The target was a hemerythrin domain-containing protein from Janibacter.

Target sequence: MSTYTIPQPTSGDITDLIADDHRLLEDLMRDMRDSEADREAARAAFSDLLVAHSEAEEHEVYPHLKSKKVIDGEEQEHGDKEHAATNEALLSLLRVEDSRSQEFEEALEEVAEVLNHHIGEEELSILNPAKEDASQELRESLAEAWTSKRNSLLDSGCGTRESVEKIVKKAYDDGLLPNDEQPEG

Starting binder sequence: GFDYDDFADLDGDYDDLLDELEKLEKELAELIADPNSSLKEIRKVIRKIKAVLFALGKKMSPDDPALRYAMWEFILQLFRHFRYMLEAIYEARQ

The two are predicted to dock like this:
């Protein structure tokens, strides 16, 4: 039985809403490591949230911030590449059958490393500049577009292994991931 | 333009990374104390601190996945603190 309910806000300030999702993702990662939690339910909720969150940013947020010169094209491309790397790590986690295995723990740590890097870059290099340089009207408009897209994706069950496989394949086709896609740290 | 990947290339020994971190923390304190400093300058120093902390994290990375996750979560909490600090500075300067 899944006890995870992902909030579906419909309005607000885009910078606060994105940061709230980051906190939820961190909470779900903590539950995936907790032997007393339902790790499979936490993984499913984490995948749905991460995919919906990231896809909505790429479609509804980054392009508008770029067009308003709040971020440049290099910042947008870097965000898109970090989403691709995070989704690739997520796919590896989704492919682990036994959530109690060391293989699950290693895959989760890879997701955490990539996602924590992304969260740090996004909050400092996109969210803070958006708070400083984007008007309140723009931030509220982006919030409406982003929540609409994000919540629609959540309702569709966007974080299945099959869906994430398609996203990762598209990222390779788009040149967002290196061809030797298995970096060993 | 700014290249985010520059921070991923930091690869020094512990002593060099700790020395750089100390220098950056002093620079950050000076910028925060200066009411004429810009938020862009402050953010640039914080980004460099982030890169050094991630490089240190990779060198300290324990074999135990649970400890490795806890270490990265601690680093993330430090950057959340920096985000809130920048917001407070912005509000104080309005």
């Amino acid at each position: 039985m899944s006890t995870y309910t992902i909030p579906q806000p419909t309005s607000g300030d885009i910078t606060d809403l994105i940061a709230d999702d980051h906190r939820l993702l961190e909470d779900l990662m903590r539950d995936m490591r907790d032997s007393e939690a339902d790790r499979e339910a936490a993984r499913a909720a984490f995948s749905d949230l991460l995919v919906a969150h990231s896809e909505a940013e790429e479609h509804e947020v980054y392009p508008h911030l770029k067009s308003k010169k709040v971020i440049d094209g290099e910042e947008q491309e870097h965000g898109d590449k970090e989403h691709a790397a995070t989704n690739e790590a997520l796919l590896s986690l989704l492919r682990v059958e036994d959530s109690r295995s060391q293989e699950f723990e290693e895959a989760l740590e890879e997701v955490a490393e990539v996602l924590n890097h992304h969260i740090g870059e996004e909050e400092l290099s996109i969210l803070n500049p958006a708070k400083e340089d984007a008007s309140q009207e723009l931030r509220e408009s982006l919030a409406e577009a982003w929540t609409s897209k994000r919540n629609s994706l959540l309702d569709s069950g966007c974080g299945t292994r099959e869906s994430v496989e398609k996203i990762v394949k598209k990222a390779y086709d788009d040149g967002l991931l290196p061809n030797d896609e298995q970096p060993e740290g | 333009g700014f290249d985010y990947d520059d921070f991923a290339d930091l690869d020094g020994d512990y002593d060099d990374l700790l020395d750089e971190l100390e220098k950056l923390e002093k620079e950050l304190a000076e910028l925060i104390a200066d009411p004429n400093s810009s938020l862009k300058e402050i953010r640039k120093v914080i980004r460099k601190i982030k890169a050094v902390l991630f490089a240190l994290g990779k060198k300290m990375s324990p074999d135990d996945p649970a400890l490795r996750y806890a270490m990265w979560e601690f680093i993330l909490q430090l950057f959340r603190h920096f985000r809130y600090m920048l917001e407070a500075i912005y509000e104080a300067r309005q």

All structures and binding effects described here were computed rather than measured.

The first variant changed binder arginine 43 to lysine, arginine 47 to valine and arginine 68 to glutamate. Compared with the starting design, the initial baseline, it showed a large loss of predicted affinity. No reliable pose emerged. The arginines had formed salt bridges with target Glu132, Glu75 and Glu106/Glu109, respectively, so removing positive charge from an acidic interface may have been costly.

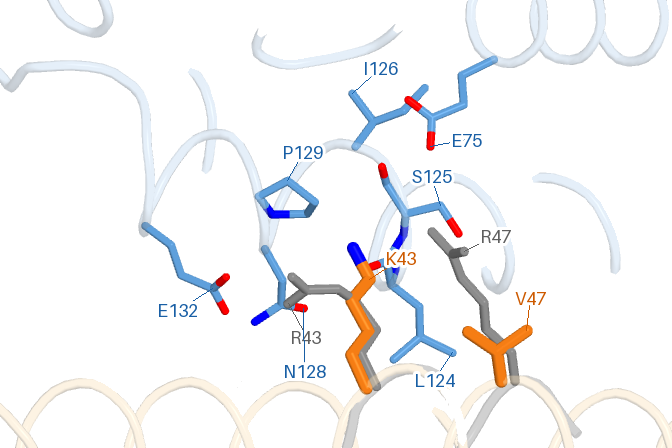
Arginine 43 to lysine and arginine 47 to valine, overlaid on the baseline pose near target Glu75 and Glu132, with old side chains gray, new ones orange and target residues blue. These views use one predicted model apiece and draw its polar contacts as dashes; the discussion ignores those that don't recur across predictions.

The net result of arginine 47 to lysine, alanine 66 to glutamine and arginine 83 to threonine was essentially unchanged predicted binding. Lys47 traded contacts with target Glu75 and Ser125 for packing against Leu124, while position 66 remained peripheral. Thr83 gave up a salt bridge to target Glu123 but escaped the like charge of Arg23, effects that may have cancelled. The baseline stood.

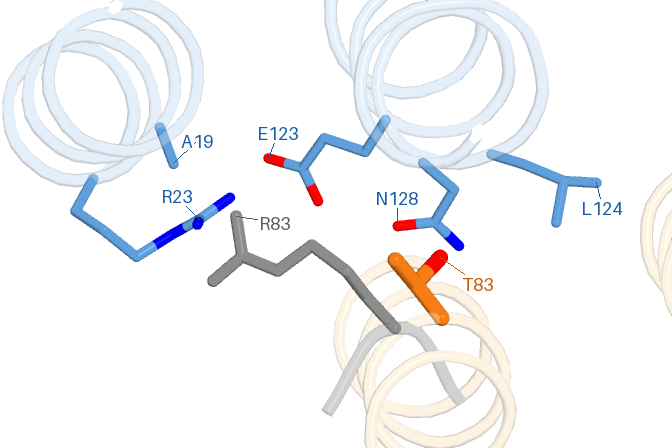
Arginine 83 to threonine, with target Arg23 and Glu123.

With tyrosine 90 changed to arginine, the design was likely a far better binder, and it became the baseline. Both side chains, on the binder's third helix, lay against target Glu132, so the local contacts did little to explain the gain. Electrostatic attraction may have contributed, as may new salt bridges from binder Arg47 to target Glu121 and binder Lys58 to target Glu113.

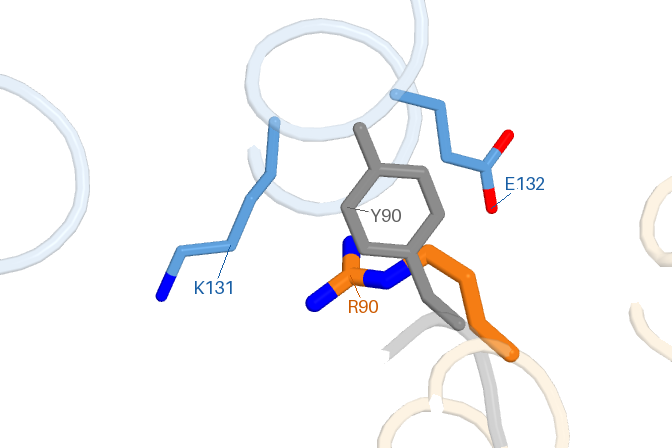
Tyrosine 90 to arginine, with target Lys131 and Glu132.

Relative to this baseline, the binder carrying arginine 47 to serine, tyrosine 69 to methionine and glutamate 87 to glutamine showed a large drop in predicted affinity and was discarded. It could not be placed reliably. Serine could not reproduce the salt bridge to target Glu121, and methionine lacked the hydroxyl with which Tyr69 had bonded to the backbone of target Arg30. Glu87 had made little contact, but the edits' effects could not be separated.

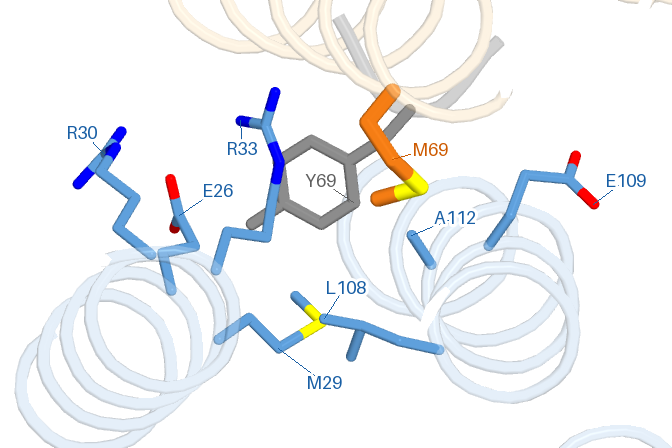
Tyrosine 69 to methionine, overlaid on the baseline pose near target Met29, Arg30 and Arg33.

For phenylalanine 54 to isoleucine, proline 65 to lysine and leucine 76 to methionine, the outcome was much poorer predicted binding, and none was retained. Ile54 lost the packing that the aromatic ring had made against target His117. Lys65 replaced proline's packing on target Gln102, Glu105 and Glu106 with a salt bridge to Glu105, and Met76 lost touch with target Glu26. The new charge pair apparently could not offset the lost packing.

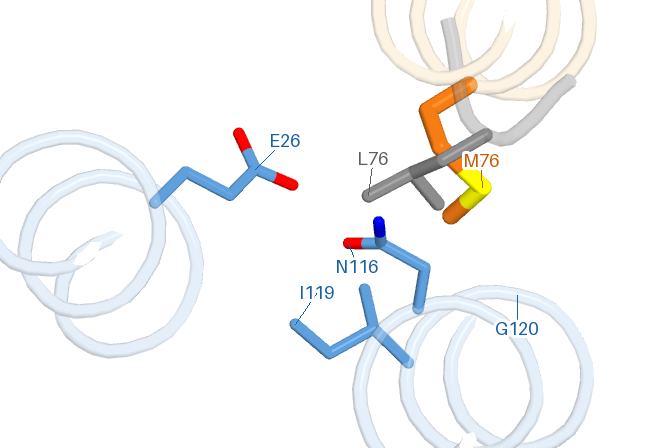
Leucine 76 to methionine, with target Glu26, Asn116 and Ile119.

Changing isoleucine 46 to alanine, tryptophan 72 to tyrosine and arginine 83 to threonine gave a likely better binder, which became the baseline. Ala46 largely withdrew from target Leu124, Tyr72 preserved the hydrogen bond to target Glu109, and Thr83 left target Arg23 and Glu123 to rest against Asn128. The pose shifted, and binder Lys40 gained a salt bridge to target Asp72. The smaller side chains may together have allowed a better fit.

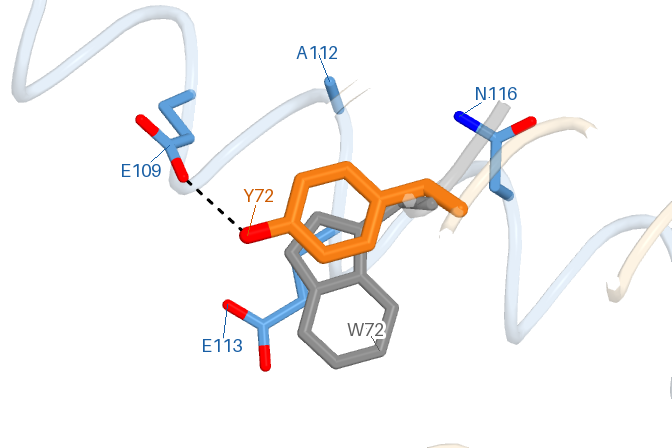
Tryptophan 72 to tyrosine, with target Glu109, Glu113 and Asn116.

In comparison to the baseline, the variant with phenylalanine 2 to lysine and phenylalanine 54 to tyrosine showed no appreciable change in predicted affinity and was not adopted. In the binder's N-terminal loop, Lys2 lost the packing against target Glu113 and Val114. Tyr54 kept a ring against target His117, bonded to its backbone and reached Glu113, perhaps compensating.

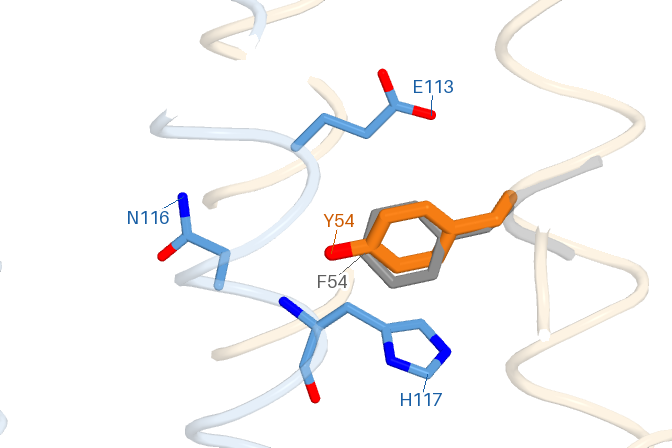
Phenylalanine 54 to tyrosine, with target Glu113 and His117.

The combined effect of phenylalanine 7 to aspartate, tyrosine 69 to isoleucine and arginine 90 to tyrosine was improved predicted binding, and all were carried forward. Ile69 lost a hydrogen bond to the backbone of target Glu109 but added Leu108 to its packing against Arg33, Glu109 and Ala112. A branched hydrophobic residue may have suited this patch. The other edits offered no evident benefit: Asp7 approached the like charges of target Glu82 and Glu121, and Tyr90 forfeited the salt bridges that arginine had by then formed with target Glu132 and Asp133.

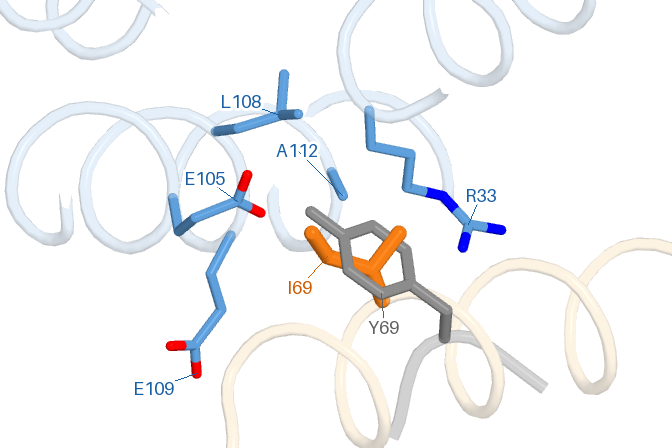
Tyrosine 69 to isoleucine, with target Arg33, Leu108 and Ala112.

With arginine 68 to histidine, arginine 80 to lysine and glutamate 91 to histidine, the design was likely a poorer binder, and the baseline remained. His68 made a hydrogen bond to target Glu109 in place of a salt bridge. Lys80 still paired with target Glu26 but no longer with Glu123. These losses plausibly outweighed the relief of repulsion between position 91 and target Glu132.

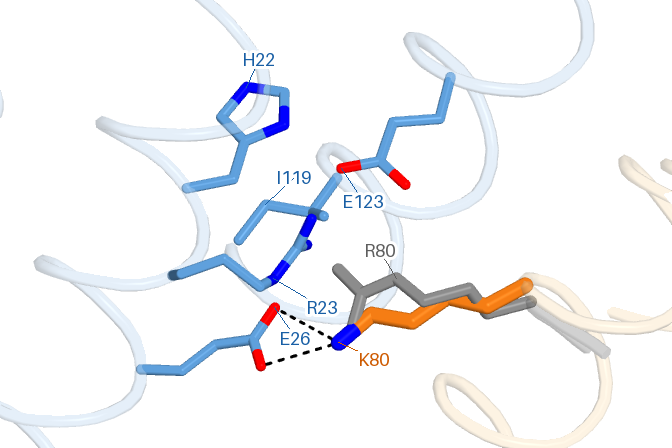
Arginine 80 to lysine, with target Arg23, Glu26 and Glu123.

The binder carrying leucine 76 to methionine alone showed lower predicted affinity than the baseline and was set aside. Methionine kept the packing against target Asn116 and Ile119 and reached Gly120 but, as before, lost Glu26. Leucine's branched shape probably filled this space better than a flexible, unbranched chain.

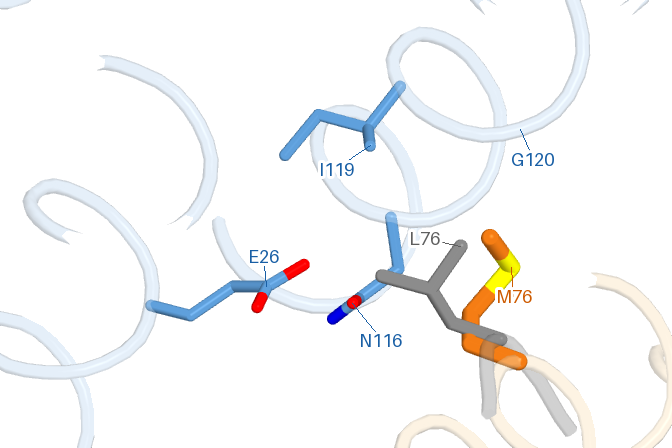
Leucine 76 to methionine, with target Glu26, Ile119 and Gly120.

The result for arginine 68 to tyrosine was much poorer predicted binding, so arginine was kept. The variant had no dependable pose. Arg68 had lain against target Glu109 and formed a salt bridge that a neutral ring could not supply. Together with the earlier variants containing glutamate or histidine here, this suggested a need for a long, positively charged side chain.

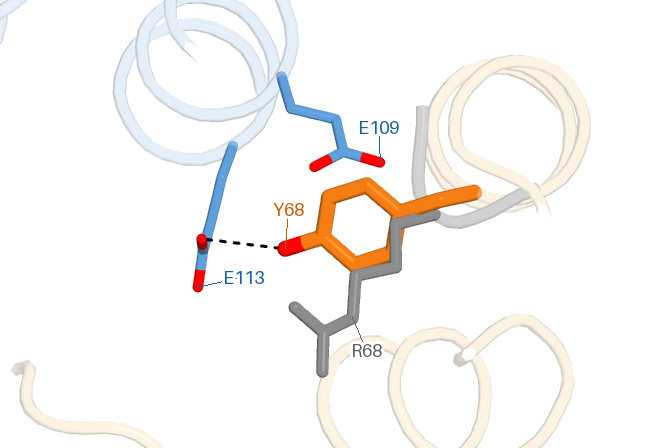
Arginine 68 to tyrosine, with target Glu109 and Glu113.

Alanine 51 to serine together with leucine 86 to aspartate produced a likely better binder and a new baseline. Neither original residue had engaged the target appreciably. Ser51, on the second helix, formed a hydrogen bond to target His117, while Asp86 bonded to target Asn128 and packed against Leu124, despite the nearby charge of Glu132. Binder Phe2 also settled against target Ala85, Val114 and His117. Short polar side chains appeared to suit these sites, although neither edit was tested alone.

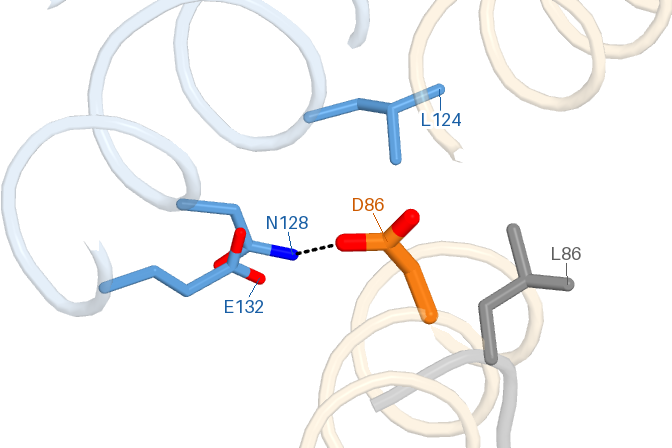
Leucine 86 to aspartate, with target Leu124, Asn128 and Glu132.

Against the baseline, the binder with isoleucine 32 to valine and aspartate 34 to asparagine showed about the same predicted affinity, and the edits were dropped. These positions, in the first helix and the following loop, made no persistent contact with the target before or after, consistent with the neutral result.

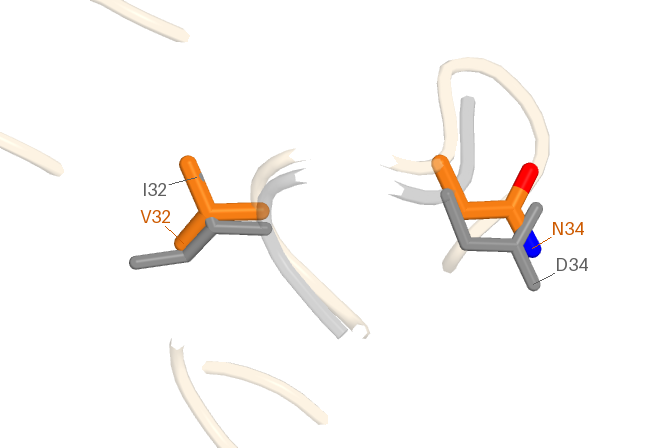
Isoleucine 32 to valine and aspartate 34 to asparagine, with no target residue near enough to be drawn.

For tyrosine 90 to asparagine, the outcome was poorer predicted binding, and tyrosine stayed. In this baseline, Tyr90 packed against target Glu132 and hydrogen-bonded to its backbone. Asparagine retained the packing but not the bond. Since arginine had also made that bond in an earlier baseline, reach may have mattered here.

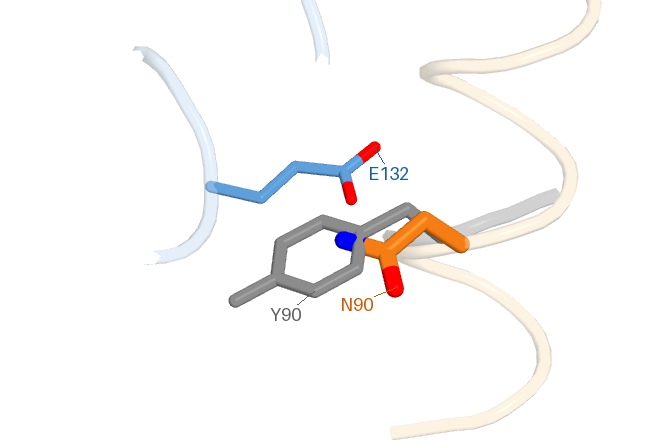
Tyrosine 90 to asparagine, with target Glu132.

Changing arginine 43 to tyrosine, lysine 44 to glutamine and lysine 50 to glycine gave a likely far poorer binder, which was not kept. Tyr43 reduced the salt bridge with target Glu132 to a hydrogen bond and lost Pro129, while position 44 had been marginal. Gly50 gave up a hydrogen bond to target His117, packing against Gly120 and a salt bridge to Glu121. Glycine may also have destabilized the binder's second helix.

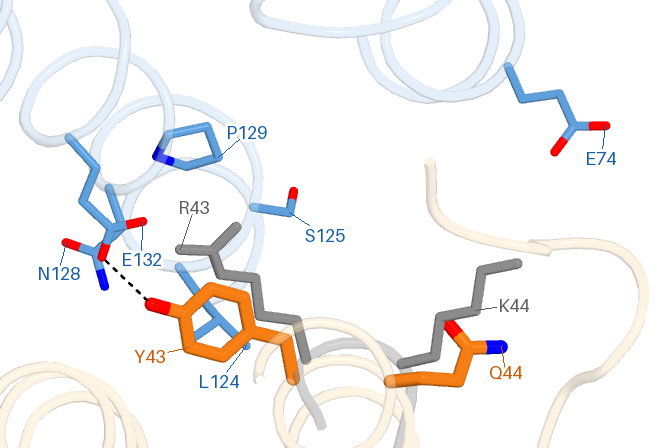
Arginine 43 to tyrosine and lysine 44 to glutamine, with target Glu74, Pro129 and Glu132.

The best design overall was the baseline that had acquired Ser51 and Asp86, and it was predicted to bind far better than the start. It also retained Asp7, Ala46, Ile69, Tyr72 and Thr83, with position 90 restored to tyrosine.

Final binder sequence: GFDYDDDADLDGDYDDLLDELEKLEKELAELIADPNSSLKEIRKVARKIKSVLFALGKKMSPDDPALRIAMYEFILQLFRHFTYMDEAIYEARQ

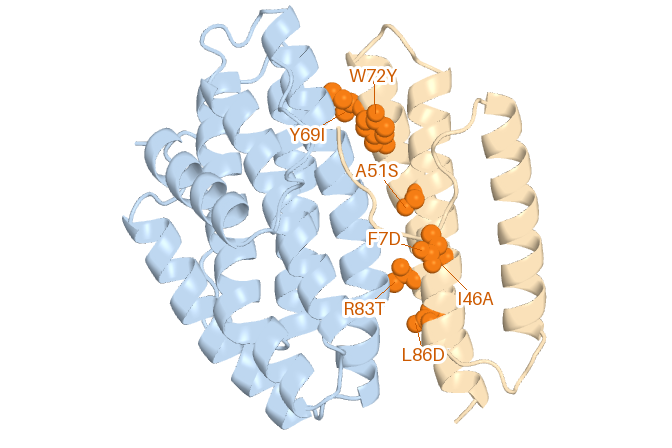
The final complex, with the target pale blue, the binder pale orange and side chains that differ from the start as orange spheres.

On this acidic, helical target surface, the predictions favored long, positively charged binder side chains: Arg68 against target Glu109, Lys50 against Glu121, Arg43 against Glu132, and Arg80 between Glu26 and Glu123. The evidence was most direct for Arg68, as the others were changed only in combination. For packing, they favored binder Leu76 against target Asn116 and Ile119, Ile69 against Leu108 and Ala112, Tyr72 against Glu109 and Glu113, and an aromatic ring at position 54 against His117.

The preferred designs also had short polar residues at binder positions 51, 83 and 86, where they could hydrogen-bond to target His117 or Asn128, and a long side chain, tyrosine or arginine, at position 90 beside target Glu132. The predictions argued against stripping positive charge from positions facing the target's glutamates, particularly position 68, and against methionine at 76, asparagine at 90 and, less directly, glycine at 50.